# Shaping a minibinder for dimethylarginine dimethylaminohydrolase 1

A tyrosine on one helix of dimethylarginine dimethylaminohydrolase 1 sits among several hydrophobic side chains of a 67-residue minibinder. Nearby, the binder pairs with the edges of the target's strands.

Target sequence: MATLGHPAAFGRATHAVVRALPESLCQHALRRTKGDEVDFARAERQHQLYVGVLGSKLGLQVVMLPADESLPDCVFVEDVAVVCEETALITRPGAPSRRKEVGMIKEALEKLQLSIVEMKDENATLDGGDVLFTGREFFVGLSKRTNQRGAEILADTFKDYAVSTVPVGDVLHLKSFCSMAGPNLIAIGSSESAQKALKVNTKLGTFEMQEAMPATWFF

Starting binder: MFSFSFDLSLISESFFFQMIELLSNAYYENGFTEEEVQEIVEELQEIFKDGDNEIFDEPFYILVFRR

Modelled complex:
């Protein structure tokens, strides 16, 4: 059975670390969309089924961590760690309310025998959703959640890789508008502002780009 | 040439980014066949037949590499 490699590292992954969905996330649904409430039972079912795809279809050993109701966003574990090769950078999330999430994630990654580096500089912020690893270099979105000092610490952590910053404006994260879609291919968001920001960046311009959301995707 | 189709009315652009990253890595980097990728697509289609929700606005997993 083939196992999935981490997209940023393009190696063979062996484990997926995930965290259970707290009911408290669903209590904030009204701030996201008009007339829309998150049905916890449906969200939990979809989450469990997707984790099943990671385990049974992609062959990853799943490490499921418990929810913490005091941390509504704890399910979004990508933001609190950046893993490349055998090193994990435990981030300092931009939102102060998320900073307590890192402890359980650090412990889980230590148990998987990764080398841990912690971002403890009080002037640094970084959300993992702002970090795009292409397989050969990092791009770090400068956002409301991720600042220059956070990007510098990421670069110091992963010294074998070039790191470039990308201003991302008022939106949440760099990876809200793009993802790796192949060895030299980036999928980009459909909005005019996303395309202008991403296509004019000279270092990102060394990659091919394809607009997200076509009815048919060709590999 | 390999391609797949997905009912895009069921998912957000954010989920699309997660899905395409996962599928492309499986296909290009981990030796998944076209048939294996199609099976994953079909399972995702079933999971999201009634639409996605806010928990898929961002990735909820960390992938780990061990020797």
């Amino acid at each position: 059975m083939a196992t999935l490699g981490h997209p940023a590292a393009f190696g063979r992954a062996t484990h997926a670390v995930v965290r259970a969905l707290p009911e408290s996330l669903c209590q904030h649904a009204l701030r996201r969309t008009k007339g829309d409430e998150v049905d916890f039972a449906r969200a939990e079912r979809q989450h469990q089924l997707y984790v099943g795809v990671l385990g049974s279809k992609l062959g990853l050993q799943v490490v499921m961590l418990p929810a913490d109701e005091s941390l509504p966003d704890c399910v979004f574990v990508e933001d609190v760690a950046v893993v490349c090769e055998e090193t994990a950078l435990i981030t300092r999330p931009g939102a102060p309310s998320r900073r307590k999430e890192v402890g359980m994630i650090k412990e889980a990654l230590e148990k998987l025998q990764l080398s841990i580096v912690e971002m403890k500089d009080e002037n640094a912020t970084l959300d993992g959703g702002d970090v795009l690893f292409t397989g050969r270099e990092f791009f770090v979105g400068l956002s409301k959640r991720t600042n220059q000092r956070g990007a510098e610490i990421l670069a110091d952590t992963f010294k074998d890789y070039a790191v470039s910053t990308v201003p991302v404006g008022d939106v949440l994260h760099l990876k809200s508008f793009c993802s790796m879609a192949g060895p030299n291919l980036i999928a980009i968001g459909s909005s005019e502002s996303a395309q202008k920001a991403l296509k004019v960046n000279t270092k990102l311009g060394t990659f091919e780009m394809q607009e997200a959301m076509p009815a048919t995707w060709f590999f | 040439m390999f391609s797949f189709s997905f009912d895009l009315s069921l998912i957000s652009e954010s989920f699309f980014f997660q899905m395409i990253e996962l599928l492309s890595n499986a296909y290009y980097e981990n030796g998944f066949t076209e048939e294996e990728v199609q099976e994953i697509v079909e399972e995702l289609q079933e999971i999201f037949k009634d639409g996605d929700n806010e928990i898929f606005d961002e990735p909820f997993y960390i992938l780990v590499f061990r020797r």

All structures and binding outcomes here are computed, not measured. Each round mutates the best design so far and is compared with it. Mutations come in threes, so no single one can take the credit or blame. Residues belong to the binder unless marked as the target's.

## Round 1: F17D, Y27F, E29D

Up, down or flat: where does binding go after F17D, Y27F and E29D?

Prediction: Down.

F17, on the first helix, fills a pocket that includes target F177, C178, A187 and I188. Aspartate keeps the backbone hydrogen bond to target S179 but loses the packing, a likely cost. F27 still meets target F219, while D29 only grazes target F10.

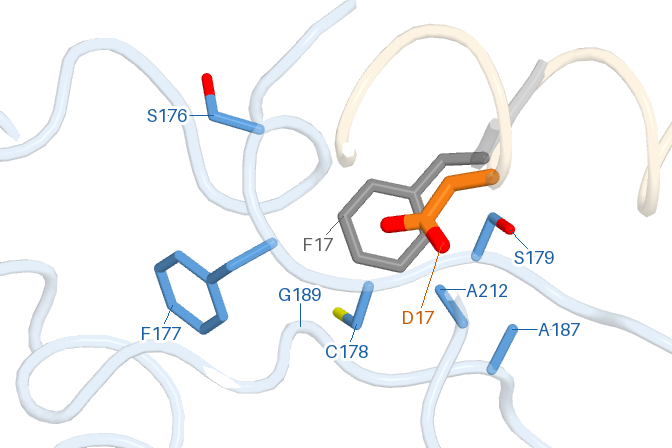
F17D near target F177, C178 and A187, with the old side chain gray, the new one orange and target residues blue. In every panel, a dashed line is a polar contact in that particular model; the discussion ignores those that don't recur across predictions.

## Round 2: F17R, Y27M, E54Y

Are F17R, Y27M and E54Y a gain or a loss for binding?

Prediction: Seemingly a large loss.

The variant cannot be placed reliably, so its contacts are unknown. Y27 had rested on target F219, and loop residue E54 on target V38. As in round 1, a charge in the largely nonpolar pocket around F17 is a plausible cause.

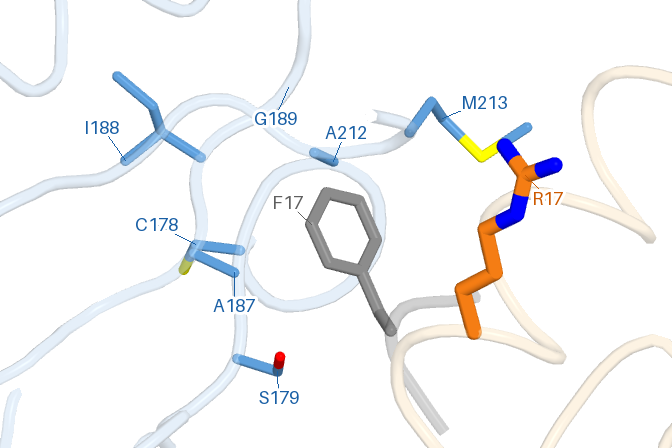
F17R laid onto the earlier design's pose, near target C178, A187 and I188.

## Round 3: F6L, I47K, I62L

How is binding affected by F6L, I47K and I62L?

Prediction: Negatively.

On the second helix, K47 keeps target L49 but loses isoleucine's packing and backbone hydrogen bond with target Q46. On the second strand, L62 stays paired with target V17 but trades target V83 for E78 and A81. These shifts may outweigh L6's new backbone bond to target A215.

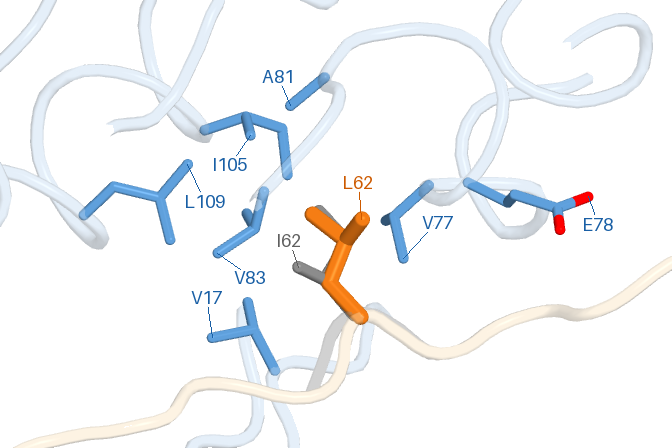
I62L among target V17, V77, A81 and V83.

## Round 4: F56Q, E58Y, L63D

Should we worry that F56Q, E58Y and L63D might harm binding?

Prediction: Yes, binding is expected to worsen.

In the long loop, Q56 hydrogen-bonds to target Q46 but gives up the ring's packing on target Y50. Y58 reaches target L172 and loses a hydrogen bond to target H173. D63 shifts from target A16 to A13, bringing charge to a formerly hydrophobic contact.

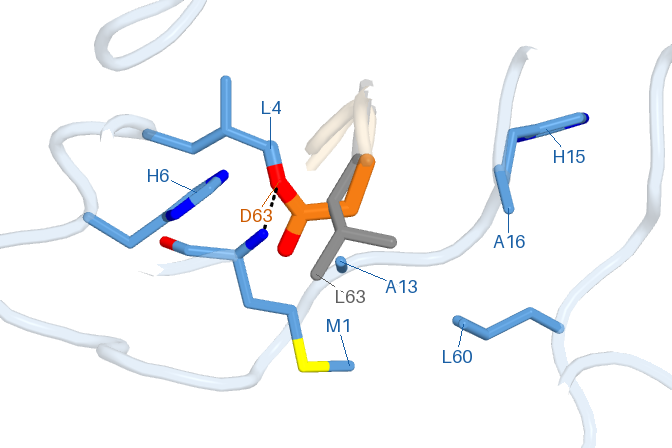
L63D beside target A13, H15 and A16.

## Round 5: S3A, L22K, D52V

How does the favorability of binding change with S3A, L22K and D52V?

Prediction: It goes down.

L22, on the first helix, packs against target Y50, L54 and L58. Lysine holds none of them, probably because its charge suits this oily patch poorly. V52 also loses a backbone hydrogen bond to target R42, while A3 keeps touching target F218.

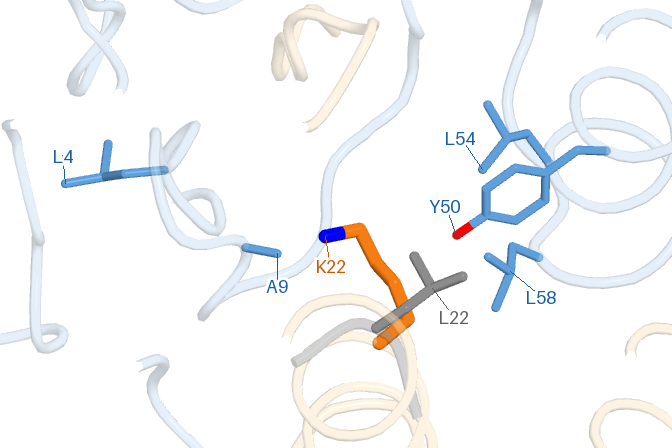
L22K facing target Y50, L54 and L58.

## Round 6: L23D, E58L, F60D

If we make L23D, E58L and F60D, do we lose affinity?

Prediction: Yes, modelled affinity falls sharply.

No dependable pose emerges. Loop residue F60 had nestled against target H47, Y50 and V75, where burying a carboxylate could be costly. Leucine also cannot supply E58's hydrogen bond to target H173. L23 had only brushed target F219.

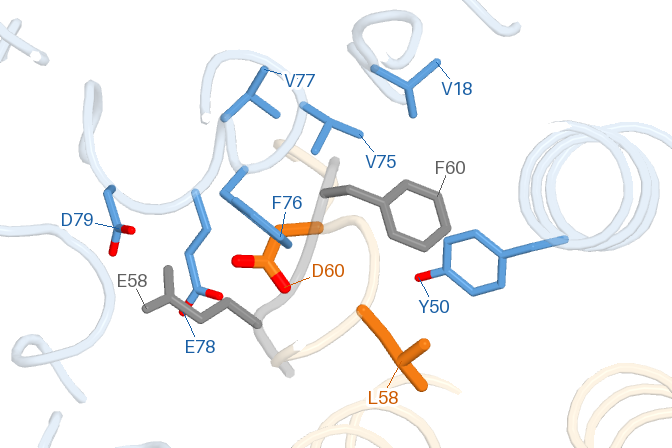
F60D and E58L near target Y50, V75, F76 and D79.

## Round 7: E21P, E54Y, L63I

Does binding go up, go down or stay flat after E21P, E54Y and L63I?

Prediction: Flat.

I63 stays hydrophobic, keeping target A16 and adding A13. P21 settles against target S179, despite proline's tendency to disturb helices. Y54 leaves target V38 and makes little contact, suggesting it was not the main problem in round 2.

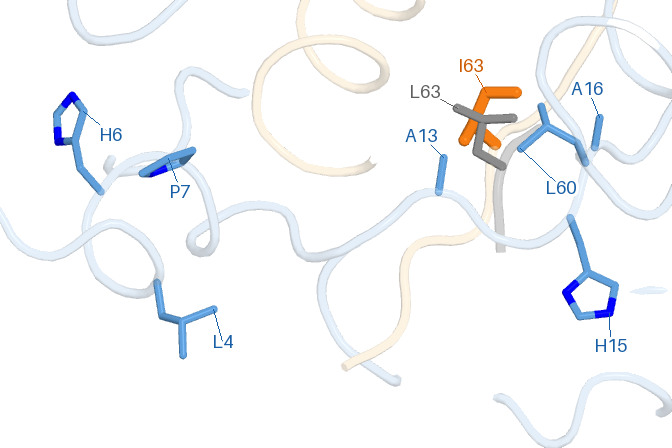
L63I beside target A13 and A16.

## Round 8: L8F, L44Q, F60A

Would you call L8F, L44Q and F60A a gain or a loss?

Prediction: Apparently a large loss.

A60 still touches target Y50 and V75, even gaining a backbone hydrogen bond to the tyrosine, but loses target H47. Polar Q44 moves from target Y50 to V53, and F8 trades target P214 for A212. Thinner hydrophobic cover around target Y50 may contribute. The starting design remains the best so far.

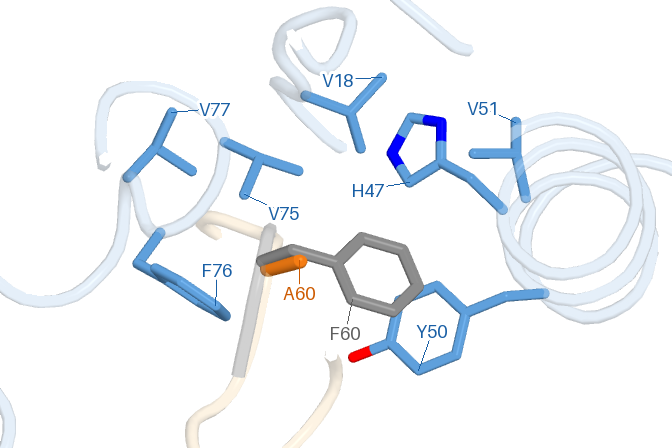
F60A near target H47, Y50 and V75.

## Round 9: I20V, E29G, V64I

What do I20V, E29G and V64I do to binding?

Prediction: They improve it.

I64 preserves the second strand's backbone bonds to target T14 and H15. Its extra carbon may improve the fit: it now packs on target H15 and V83, keeping L112 and leaving L114. The smaller V20 retains target A181 but not W217, and G29 only skims target F10. All three mutations carry forward.

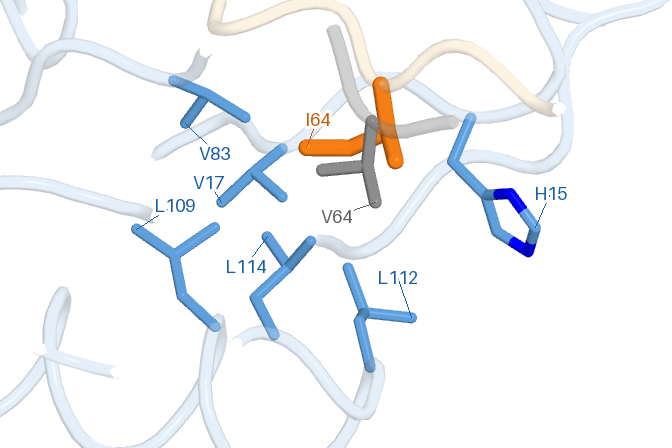
V64I among target H15, V83, L112 and L114.

## Round 10: F2Y, R66Q, R67E

Is there reason to fear for binding with F2Y, R66Q and R67E?

Prediction: No, they seem to leave it alone.

Y2 keeps the backbone bond to target F219 and adds packing there. Q66 exchanges contacts with target R12 and T14 for a hydrogen bond to the backbone of target L112, while E67 scarcely reaches the target. Both binder ends appear tolerant, but these mutations are not kept.

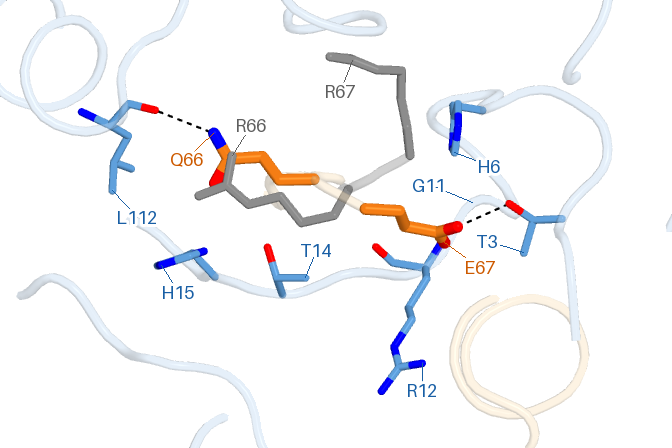
R66Q and R67E near target G11, R12, T14 and L112.

## Round 11: L44Y, D50N, E54L

Do L44Y, D50N and E54L make binding more or less favorable?

Prediction: It is essentially unaffected.

Y44 covers target Y50 and V53 as leucine does, suggesting room for a ring on this face of the second helix. N50 loses a backbone bond to target R42, and L54 lightly brushes target V38. The round 9 design stays.

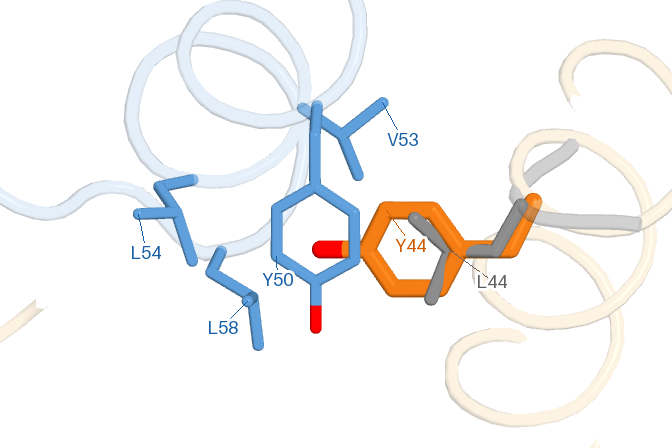
L44Y against target Y50 and V53.

## Round 12: I47L, F56L, I64Y

Do I47L, F56L and I64Y cost us affinity?

Prediction: Yes, computed affinity falls.

L56 loses the ring's packing on target A43 and H47 and hardly meets Q46. L47 also lets go of target Q46, so a weaker hold on that helix is a plausible cause. Y64 keeps its strand pairing and hydrogen-bonds to the backbone of target L112, but trades target V83 for L114.

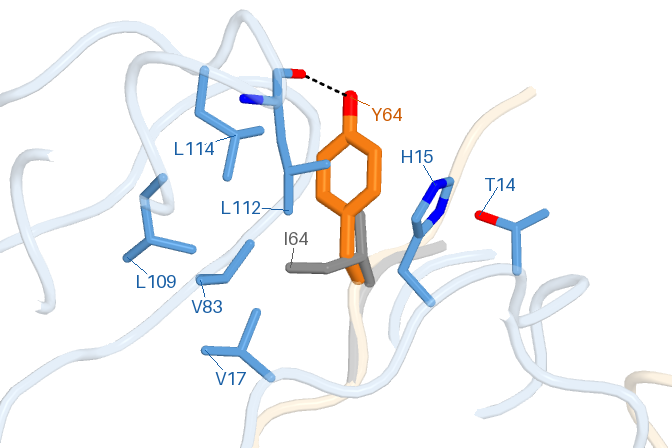
I64Y among target H15, V83, L112 and L114.

## Round 13: F2L, F4Y, F32W

Up, down or flat after F2L, F4Y and F32W?

Prediction: Flat.

L2 swaps a backbone bond with target F219 for packing. On the first strand, Y4 gains a backbone bond to target W217 and packs on target W217 and F219, perhaps compensating. W32 touches target K57 and L58 just as phenylalanine does. Nothing carries forward.

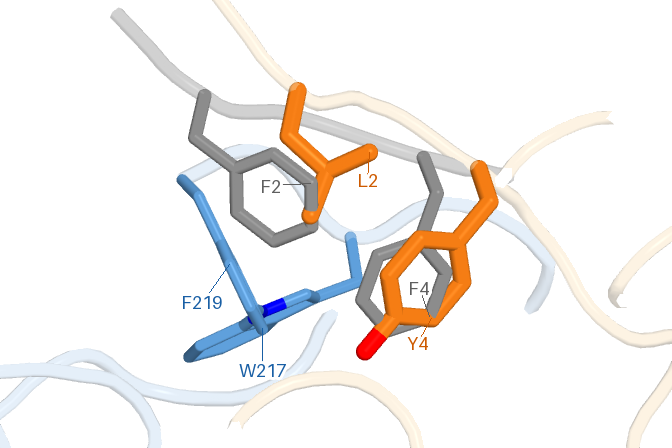
F4Y and F2L beside target W217 and F219.

## Round 14: F6Y, D50P, E58Q

Are F6Y, D50P and E58Q a gain or a loss?

Prediction: Seemingly a loss.

Q58 replaces repulsion from target D79 with a hydrogen bond, but gives up a salt bridge to target R31 and a hydrogen bond to target H173. P50 loses the backbone bond to target R42. Y6's new contacts with target M213 and A215 apparently do not compensate.

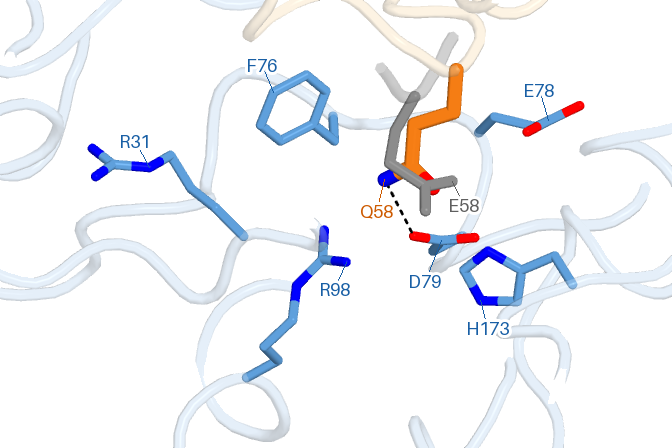
E58Q among target R31, F76, D79 and H173.

## Round 15: V37I, E43N, F60P

How is binding affected by V37I, E43N and F60P?

Prediction: Positively.

The contacts do not readily explain this. P60 keeps only target Y50, N43 loses a salt bridge to target K57, and I37 stays off the interface. Elsewhere, E39 picks up target K57 and Q18 hydrogen-bonds to target Y50. Proline may stiffen the loop in a way that aspartate and alanine cannot. All three mutations carry forward.

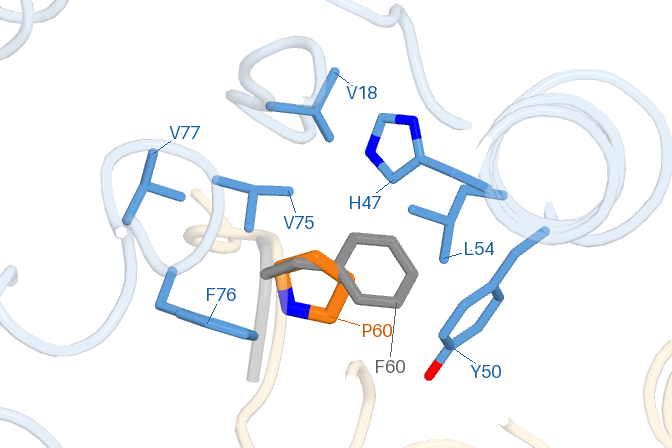
F60P near target H47, Y50 and V75.

## Round 16: F16L, L63I, F65Q

Should we worry about binding with F16L, L63I and F65Q?

Prediction: No, it looks about the same.

L16 keeps target W217 but loses A212, and I63 still meets target A16. Q65 lies along target G11, R12 and A13 as phenylalanine does, adding a hydrogen bond to the glycine's backbone. A ring seems unnecessary there. These mutations are not kept.

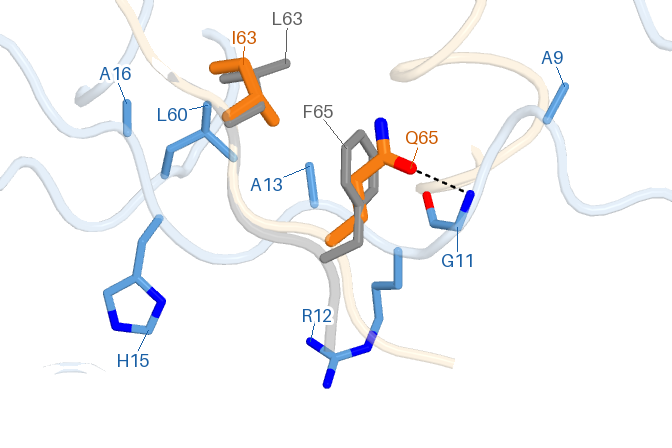
F65Q and L63I along target G11, R12, A13 and A16.

## The resulting design

The best design overall comes from round 15 and carries I20V, E29G, V37I, E43N, F60P and V64I. It is predicted to bind better than the start, with a confidently modelled interface.

Final binder: MFSFSFDLSLISESFFFQMVELLSNAYYGNGFTEEEIQEIVENLQEIFKDGDNEIFDEPPYILIFRR

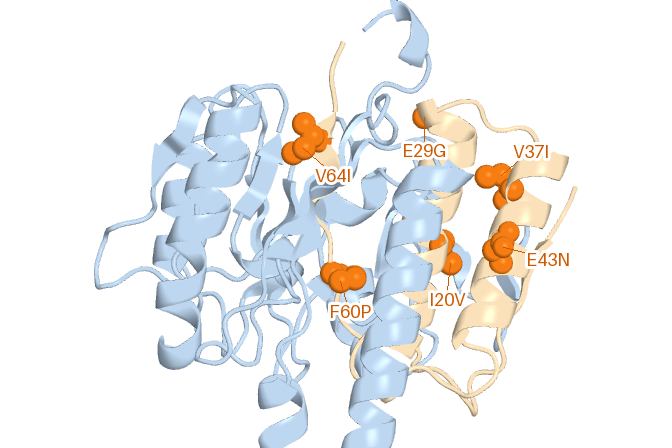
The final complex, with the target pale blue, the binder pale orange and side chains that differ from the start as orange spheres.

## What this target wants

The predictions favor hydrophobic anchors: F17 in the pocket by target C178 and I188, L22 against target L54 and L58, and leucine or tyrosine at 44 beside target Y50. They also favor keeping I47 and F56 against the helix bearing target Q46.

Backbone pairing holds both binder strands, around position 4 with target W217 and at 62 and 64 with target T14, H15 and V17. The best design has isoleucine at 62 and 64, proline at 60 and glutamate at 58, where every replacement comes with weaker predicted binding. Positions 2, 54 and 65 to 67 look more forgiving.

The predictions argue against charges at 17, 22, 47, 60 and 63, alanine at 60, and trading hydrophobic packing at 44 or 56 for glutamine. Each preference remains an inference from mutations made together.